Interviewer: A tryptophan sits on a strand of this target, at a site edged with lysines and arginines. The protein is translation initiation factor IF-1 from a Limisphaerales bacterium, and the binder is a nanobody, numbered sequentially rather than by an antibody scheme.

The target sequence is MSPASKIMLEGTVVETLPNGTCLVELSNGHRLIGWWPKRVVRVDLKPGDRVQVEVKFFDLSHGKLIRKVE

The starting nanobody is QVQLVESGGGLAKPGGSLRLSCVATGTDVDDNYVGWYRQAPGKDRELVAEISLFGSTDYADSVKGRFTISRDDAKNAVYLQMSDLKSEDTAVYYCNIDVLVIRGGYYRPIDYWGQGTRVTVSS

How do they meet?

Designer: Every structure and binding effect here is a computed prediction, not an experimental finding. That tryptophan, the target's W35, touches the binder's Y33, L53 and F54. Acidic CDR1 residues face the target's K38, CDR2 gathers around its F58, and CDR3 reaches from its K6 and K64 to its V40 and V41.

Interviewer: The first trial is S52D, in the binder's CDR2. The serine packs against the target's F58 and hydrogen-bonds to its D59. What happens?

Designer: Predicted affinity falls sharply, and the complex has no reliable pose from which to read contacts. A carboxylate placed beside D59 would probably be repelled. The starting design remains the running best.

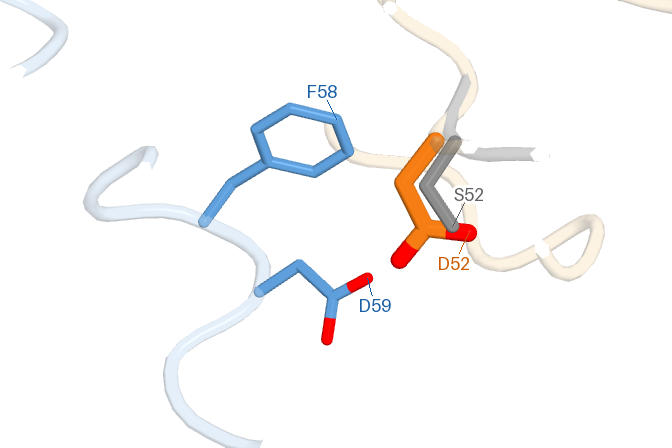
S52D overlaid on the earlier design's pose near F58 and D59, with the old side chain gray, the new one orange and target residues blue. The close-ups each come from a single predicted structure, whose polar contacts are dashed; the text counts only contacts that most of the models share.

Interviewer: Next is D98E in CDR3. The aspartate forms salt bridges with the target's K6 and K64 and a backbone hydrogen bond to K64, with the like-charged E54 close by.

Designer: This is predicted to bind more tightly and becomes the running best. Glutamate keeps the same partners, while the binder's S52 loses its bond to D59. The contacts don't explain the gain, though a longer side chain may reach the lysines more comfortably.

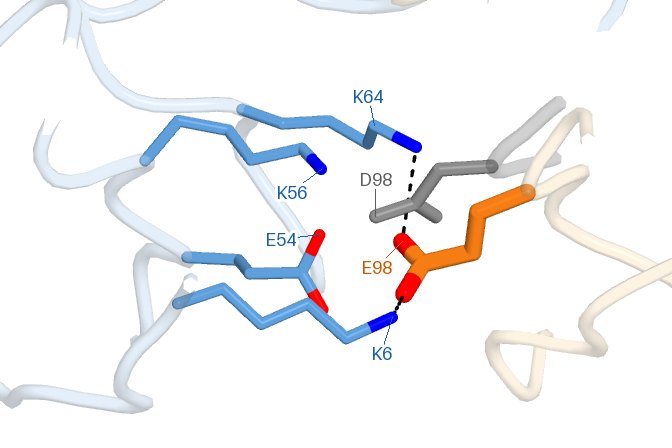
D98E with the target's K6, E54, K56 and K64.

Interviewer: What about Y106D together with Y107N, further along CDR3? Y106 has no lasting contact, while Y107 lies against the target's V40 and hydrogen-bonds to the backbone of V41.

Designer: Predicted affinity rises, and both mutations are carried forward. D106 forms a salt bridge with the target's R67. N107 hydrogen-bonds to the backbones of V41 and I66, packs on V41, and bonds to R67 through its own backbone. The binder's I102 also settles onto V40 and V41. Charge pairing and a closer fit could both help, but this trial can't divide the credit.

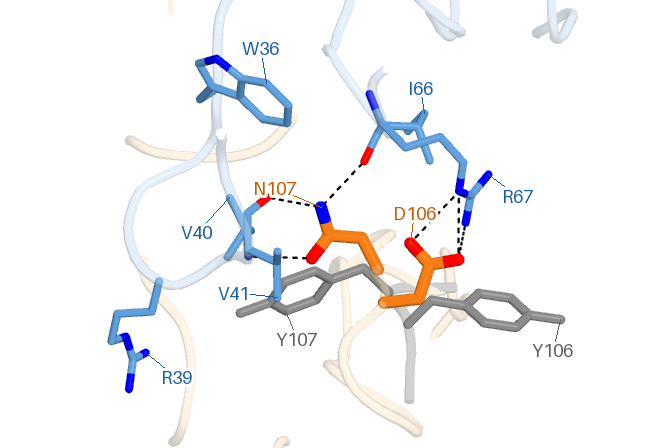
Y106D and Y107N with the target's R39, V40, V41, I66 and R67.

Interviewer: Then comes G105R, at a CDR3 glycine that only grazes the target's V41.

Designer: It is a much poorer predicted binder, so the glycine stays. With no dependable pose, the cause is uncertain. Extra positive charge may be unwelcome in a loop that already carries R103 and R108 and faces a basic site.

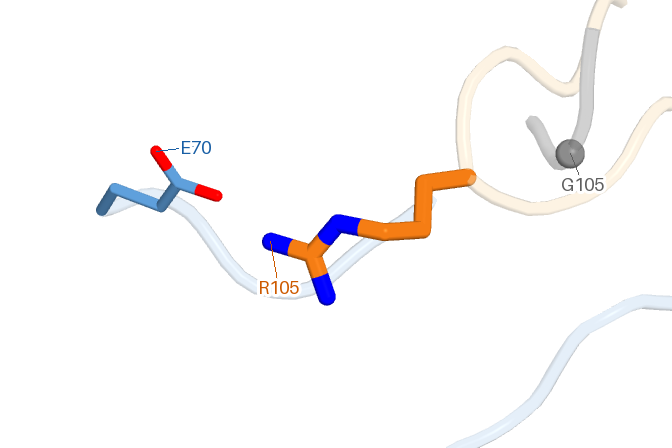
G105R overlaid on the earlier design's pose, with the target's E70.

Interviewer: And P109L? This CDR3 proline has only faint contact with the target's M8 and E54.

Designer: Predicted affinity is about the same. Leucine packs on the target's I66, and the binder's Y33 and S56 pick up contacts with K64 and D59, respectively. However, its L100 leaves K64, and N107 loses its hold on V41. Gains and losses may cancel, and the running best keeps proline.

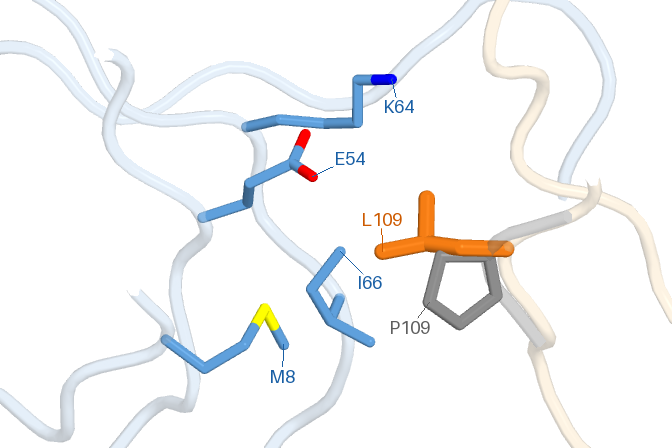
P109L with the target's M8, E54, K64 and I66.

Interviewer: How does I102N fare? In the running best, this CDR3 isoleucine rests on the target's V40 and V41.

Designer: The variant is predicted to bind more weakly and is set aside. Asparagine finds no stable partner, and the binder's N107 loses both its packing and its hydrogen bond at V41. A polar amide is a poor match for valines, and the isoleucine may also steady its neighbours in the loop.

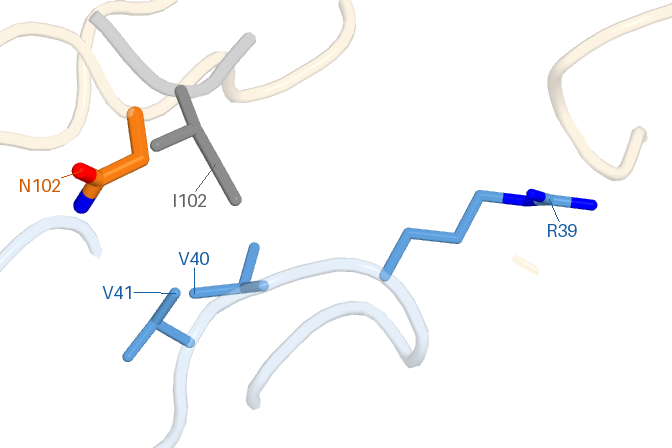
I102N with the target's R39, V40 and V41.

Interviewer: R108D reverses a charge in CDR3, where the arginine makes no persistent contact with the target.

Designer: That gives a better predicted binder and a new running best. The aspartate has no persistent contact either, so direct pairing doesn't account for it. Longer-range electrostatics is a plausible reason, since the loop becomes more negative opposite a positive surface.

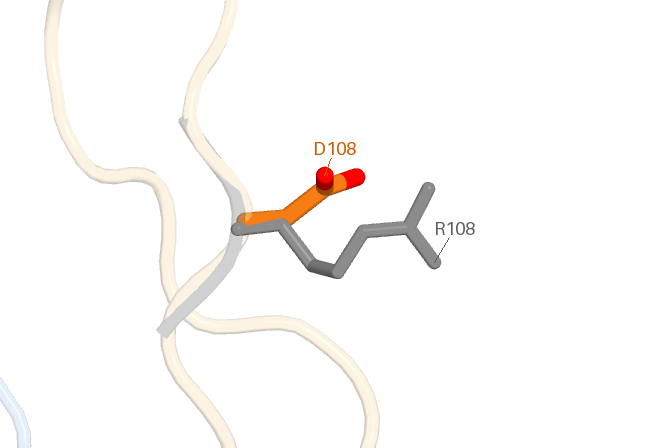
R108D, with no target residue near enough to be drawn.

Interviewer: On that background, take G105R with I110V. The glycine brushes the target's V41, and I110, also in CDR3, has no regular partner there.

Designer: Predicted affinity hardly moves, and neither mutation is kept. R105 merely brushes V41, and V110 stays clear of the target. The earlier penalty for G105R doesn't recur, but the design now differs at both 108 and 110, so either could be involved.

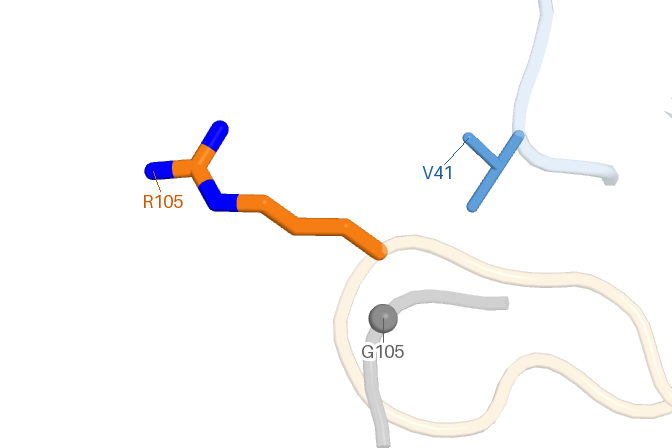
G105R with the target's V41.

Interviewer: Back in CDR2, F54Y adds a hydroxyl to a ring that packs against the target's W35 and H62.

Designer: Predicted affinity falls, so phenylalanine stays. Tyrosine touches the same residues, which leaves the loss unexplained by contacts. Its hydroxyl may give up water without gaining a hydrogen bond in return.

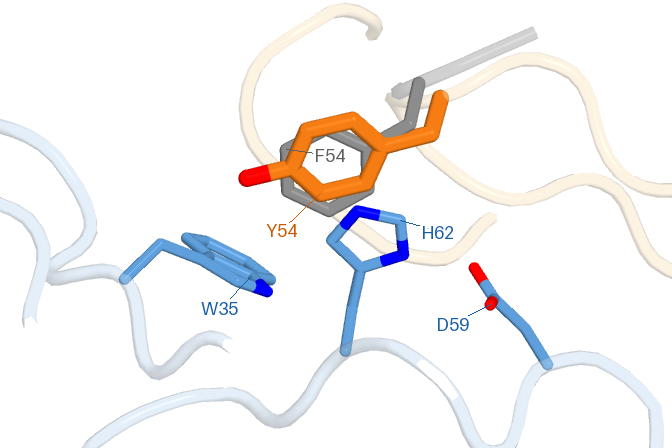
F54Y with the target's W35, D59 and H62.

Interviewer: Suppose I102R is combined with N107Y. I102 covers the target's V40 and V41. N107 bonds to the backbones of V41 and I66, packs on V41, and has a backbone bond to R67.

Designer: The pair makes a poorer predicted binder and is dropped. R102 only skims V41. The restored tyrosine packs on V40 and keeps the hydrogen bonds to V41 and R67, but loses the I66 bond and the V41 packing. Either mutation could be responsible, although the result agrees with I102N in suggesting that 102 needs a hydrophobic side chain.

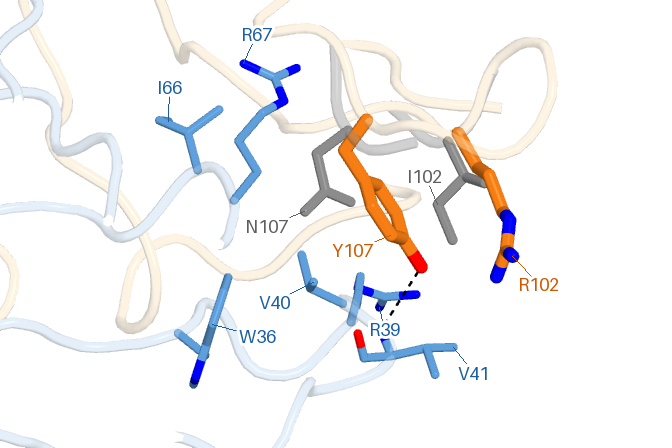
I102R and N107Y with the target's R39, V40, V41, I66 and R67.

Interviewer: Now Y33H in CDR1 with D111S in CDR3. Y33 packs against the target's W35, K56 and F58, and D111 forms a salt bridge with its K6.

Designer: This variant is predicted to bind far more weakly, and the running best stands. Histidine retains only K56, and serine has no lasting contact. The binder's E98 now packs on K6 but loses its salt bridge to K64. Aromatic packing and charge pairing suffer together, so I can't assign the loss to one mutation.

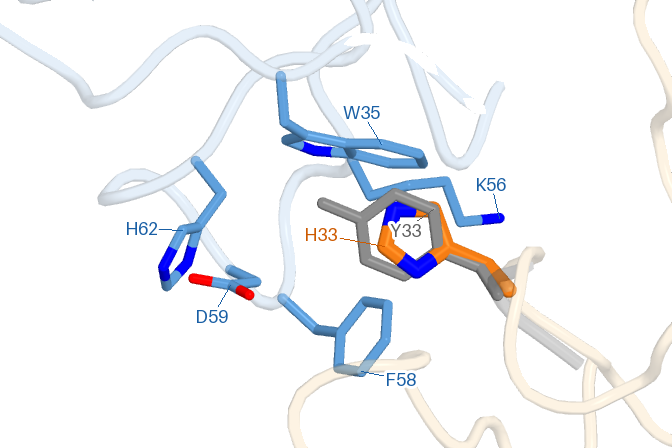
Y33H with the target's W35, K56, F58, D59 and H62.

Interviewer: What does G105R do by itself on the present running best, where the glycine still just grazes the target's V41?

Designer: Predicted affinity is essentially unchanged, and glycine is retained. The arginine also just grazes V41. I110V is therefore not needed for it to be tolerated. What separates this from the first G105R trial is R108D, which may offset the added charge, though that earlier result could also reflect an unstable prediction.

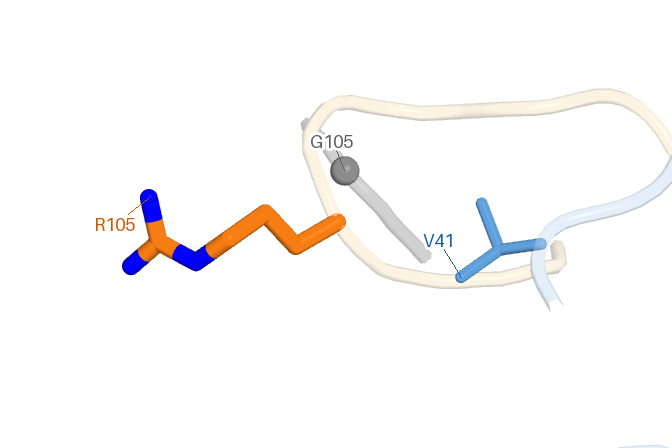
G105R beside the target's V41.

Interviewer: Consider N107R. The asparagine is the one lying on the target's V41 and bonding to the V41 and I66 backbones, with its own backbone bonded to R67.

Designer: There is a large fall in predicted affinity, so asparagine stays. Arginine keeps the V41 and R67 hydrogen bonds, but it packs on V40 instead of V41 and loses the I66 bond. The binder's L100 also loses K64. Tyrosine lacks that I66 bond too, which suggests that a compact amide fits here better than a large side chain. Positive charge near R67 may add to the cost.

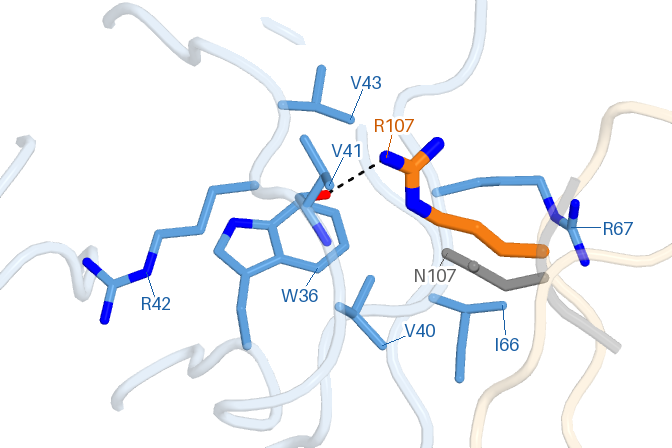
N107R with the target's V40, V41, R42, I66 and R67.

Interviewer: D31E and Y33A come together in CDR1. D31 packs on the target's P37 and K38 and hydrogen-bonds to the K38 backbone, while Y33 lies against W35, K56 and F58.

Designer: The result is a far poorer predicted binder, with no trustworthy pose, and it isn't kept. Alanine removes the ring that spans the aromatic patch, and glutamate may be too long for the backbone bond. Both explanations are inferences, since neither mutation appears alone.

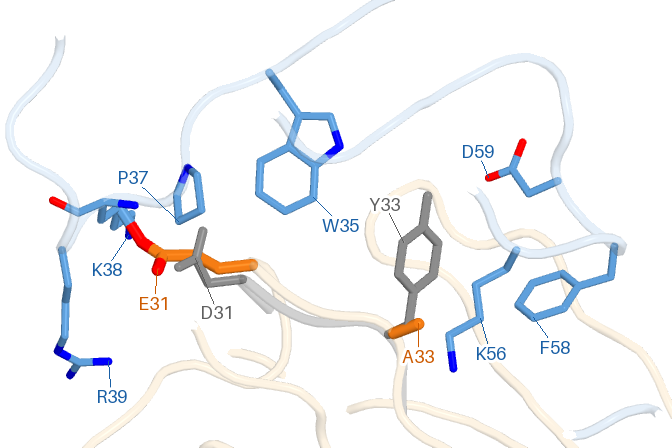
D31E and Y33A with the target's W35, P37, K38, K56 and F58.

Interviewer: What of R103V, at a CDR3 arginine with no sustained target contact?

Designer: Predicted affinity stays about level, and the running best is unchanged. Valine makes no sustained contact either. Removing a positive charge is evidently no guarantee of a gain. The effect of R108D may depend on its location or on adding an acid.

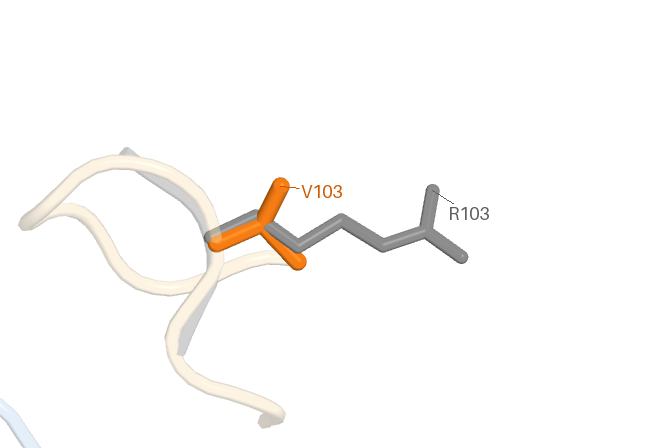
R103V, with no target residue close enough to be drawn.

Interviewer: And D31S with L53T? D31 sits on the target's P37 and K38, bonded to the K38 backbone, and L53 in CDR2 packs against W35.

Designer: Predicted affinity falls steeply, and both are left out. Serine keeps the K38 bond and packing but loses P37, while threonine still touches W35. Elsewhere, the binder's Y33 gains packing on K64, E50 packs on K56, and S52 regains its bond to D59, so added contacts need not mean a better design. Losing an acid beside K38, or hydrophobic bulk against W35, may outweigh them.

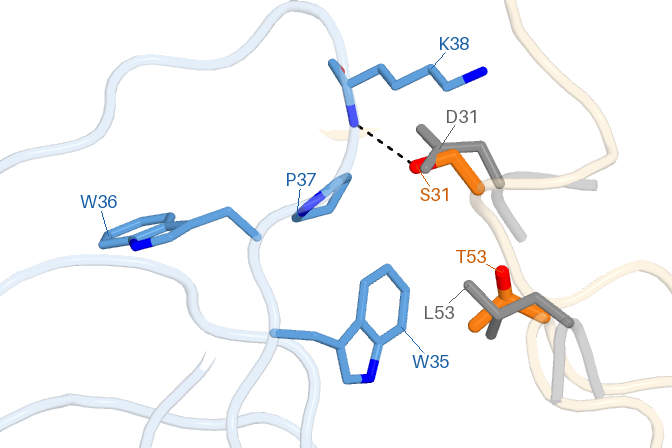
D31S and L53T with the target's W35, W36, P37 and K38.

Interviewer: Which design is best overall?

Designer: The one carrying D98E, Y106D, Y107N and R108D, all in CDR3. It is predicted to bind far more tightly than the start, and its interface is modelled with confidence.

Its sequence is QVQLVESGGGLAKPGGSLRLSCVATGTDVDDNYVGWYRQAPGKDRELVAEISLFGSTDYADSVKGRFTISRDDAKNAVYLQMSDLKSEDTAVYYCNIEVLVIRGGDNDPIDYWGQGTRVTVSS

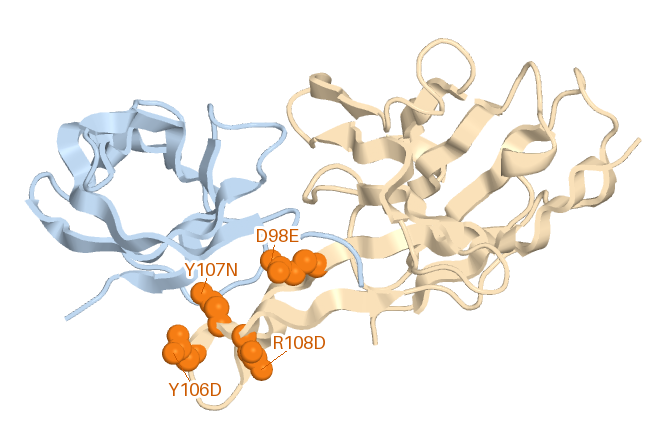
The final complex, with the target pale blue, the binder pale orange and the side chains that differ from the start as orange spheres.

Interviewer: So what does this target want from a binder?

Designer: The predictions favor acids facing its basic residues: the binder's D28 and D30 at K38, E50 at K56, E98 at K6 and K64, D111 at K6, and D106 at R67. An acid at 108 is favored even without direct contact.

They also favor hydrophobic cover. The binder's Y33, L53 and F54 lie on the target's W35, with Y33 reaching F58, while L100 and I102 cover the patch around V40. Short polar side chains, D31 and N107, bond to the target's backbone. The support for 31, 33, 53, 106 and 111 comes from paired mutations, and several other positions are known only from their modelled contacts.

The predictions argue against an acid at 52 beside the target's D59, a hydroxyl on the ring at 54, polar side chains at 102, and a bulky or positive one at 107. Positions 103, 109 and 110 tolerate the substitutions tried, whereas arginine at 105 is tolerated only alongside D108.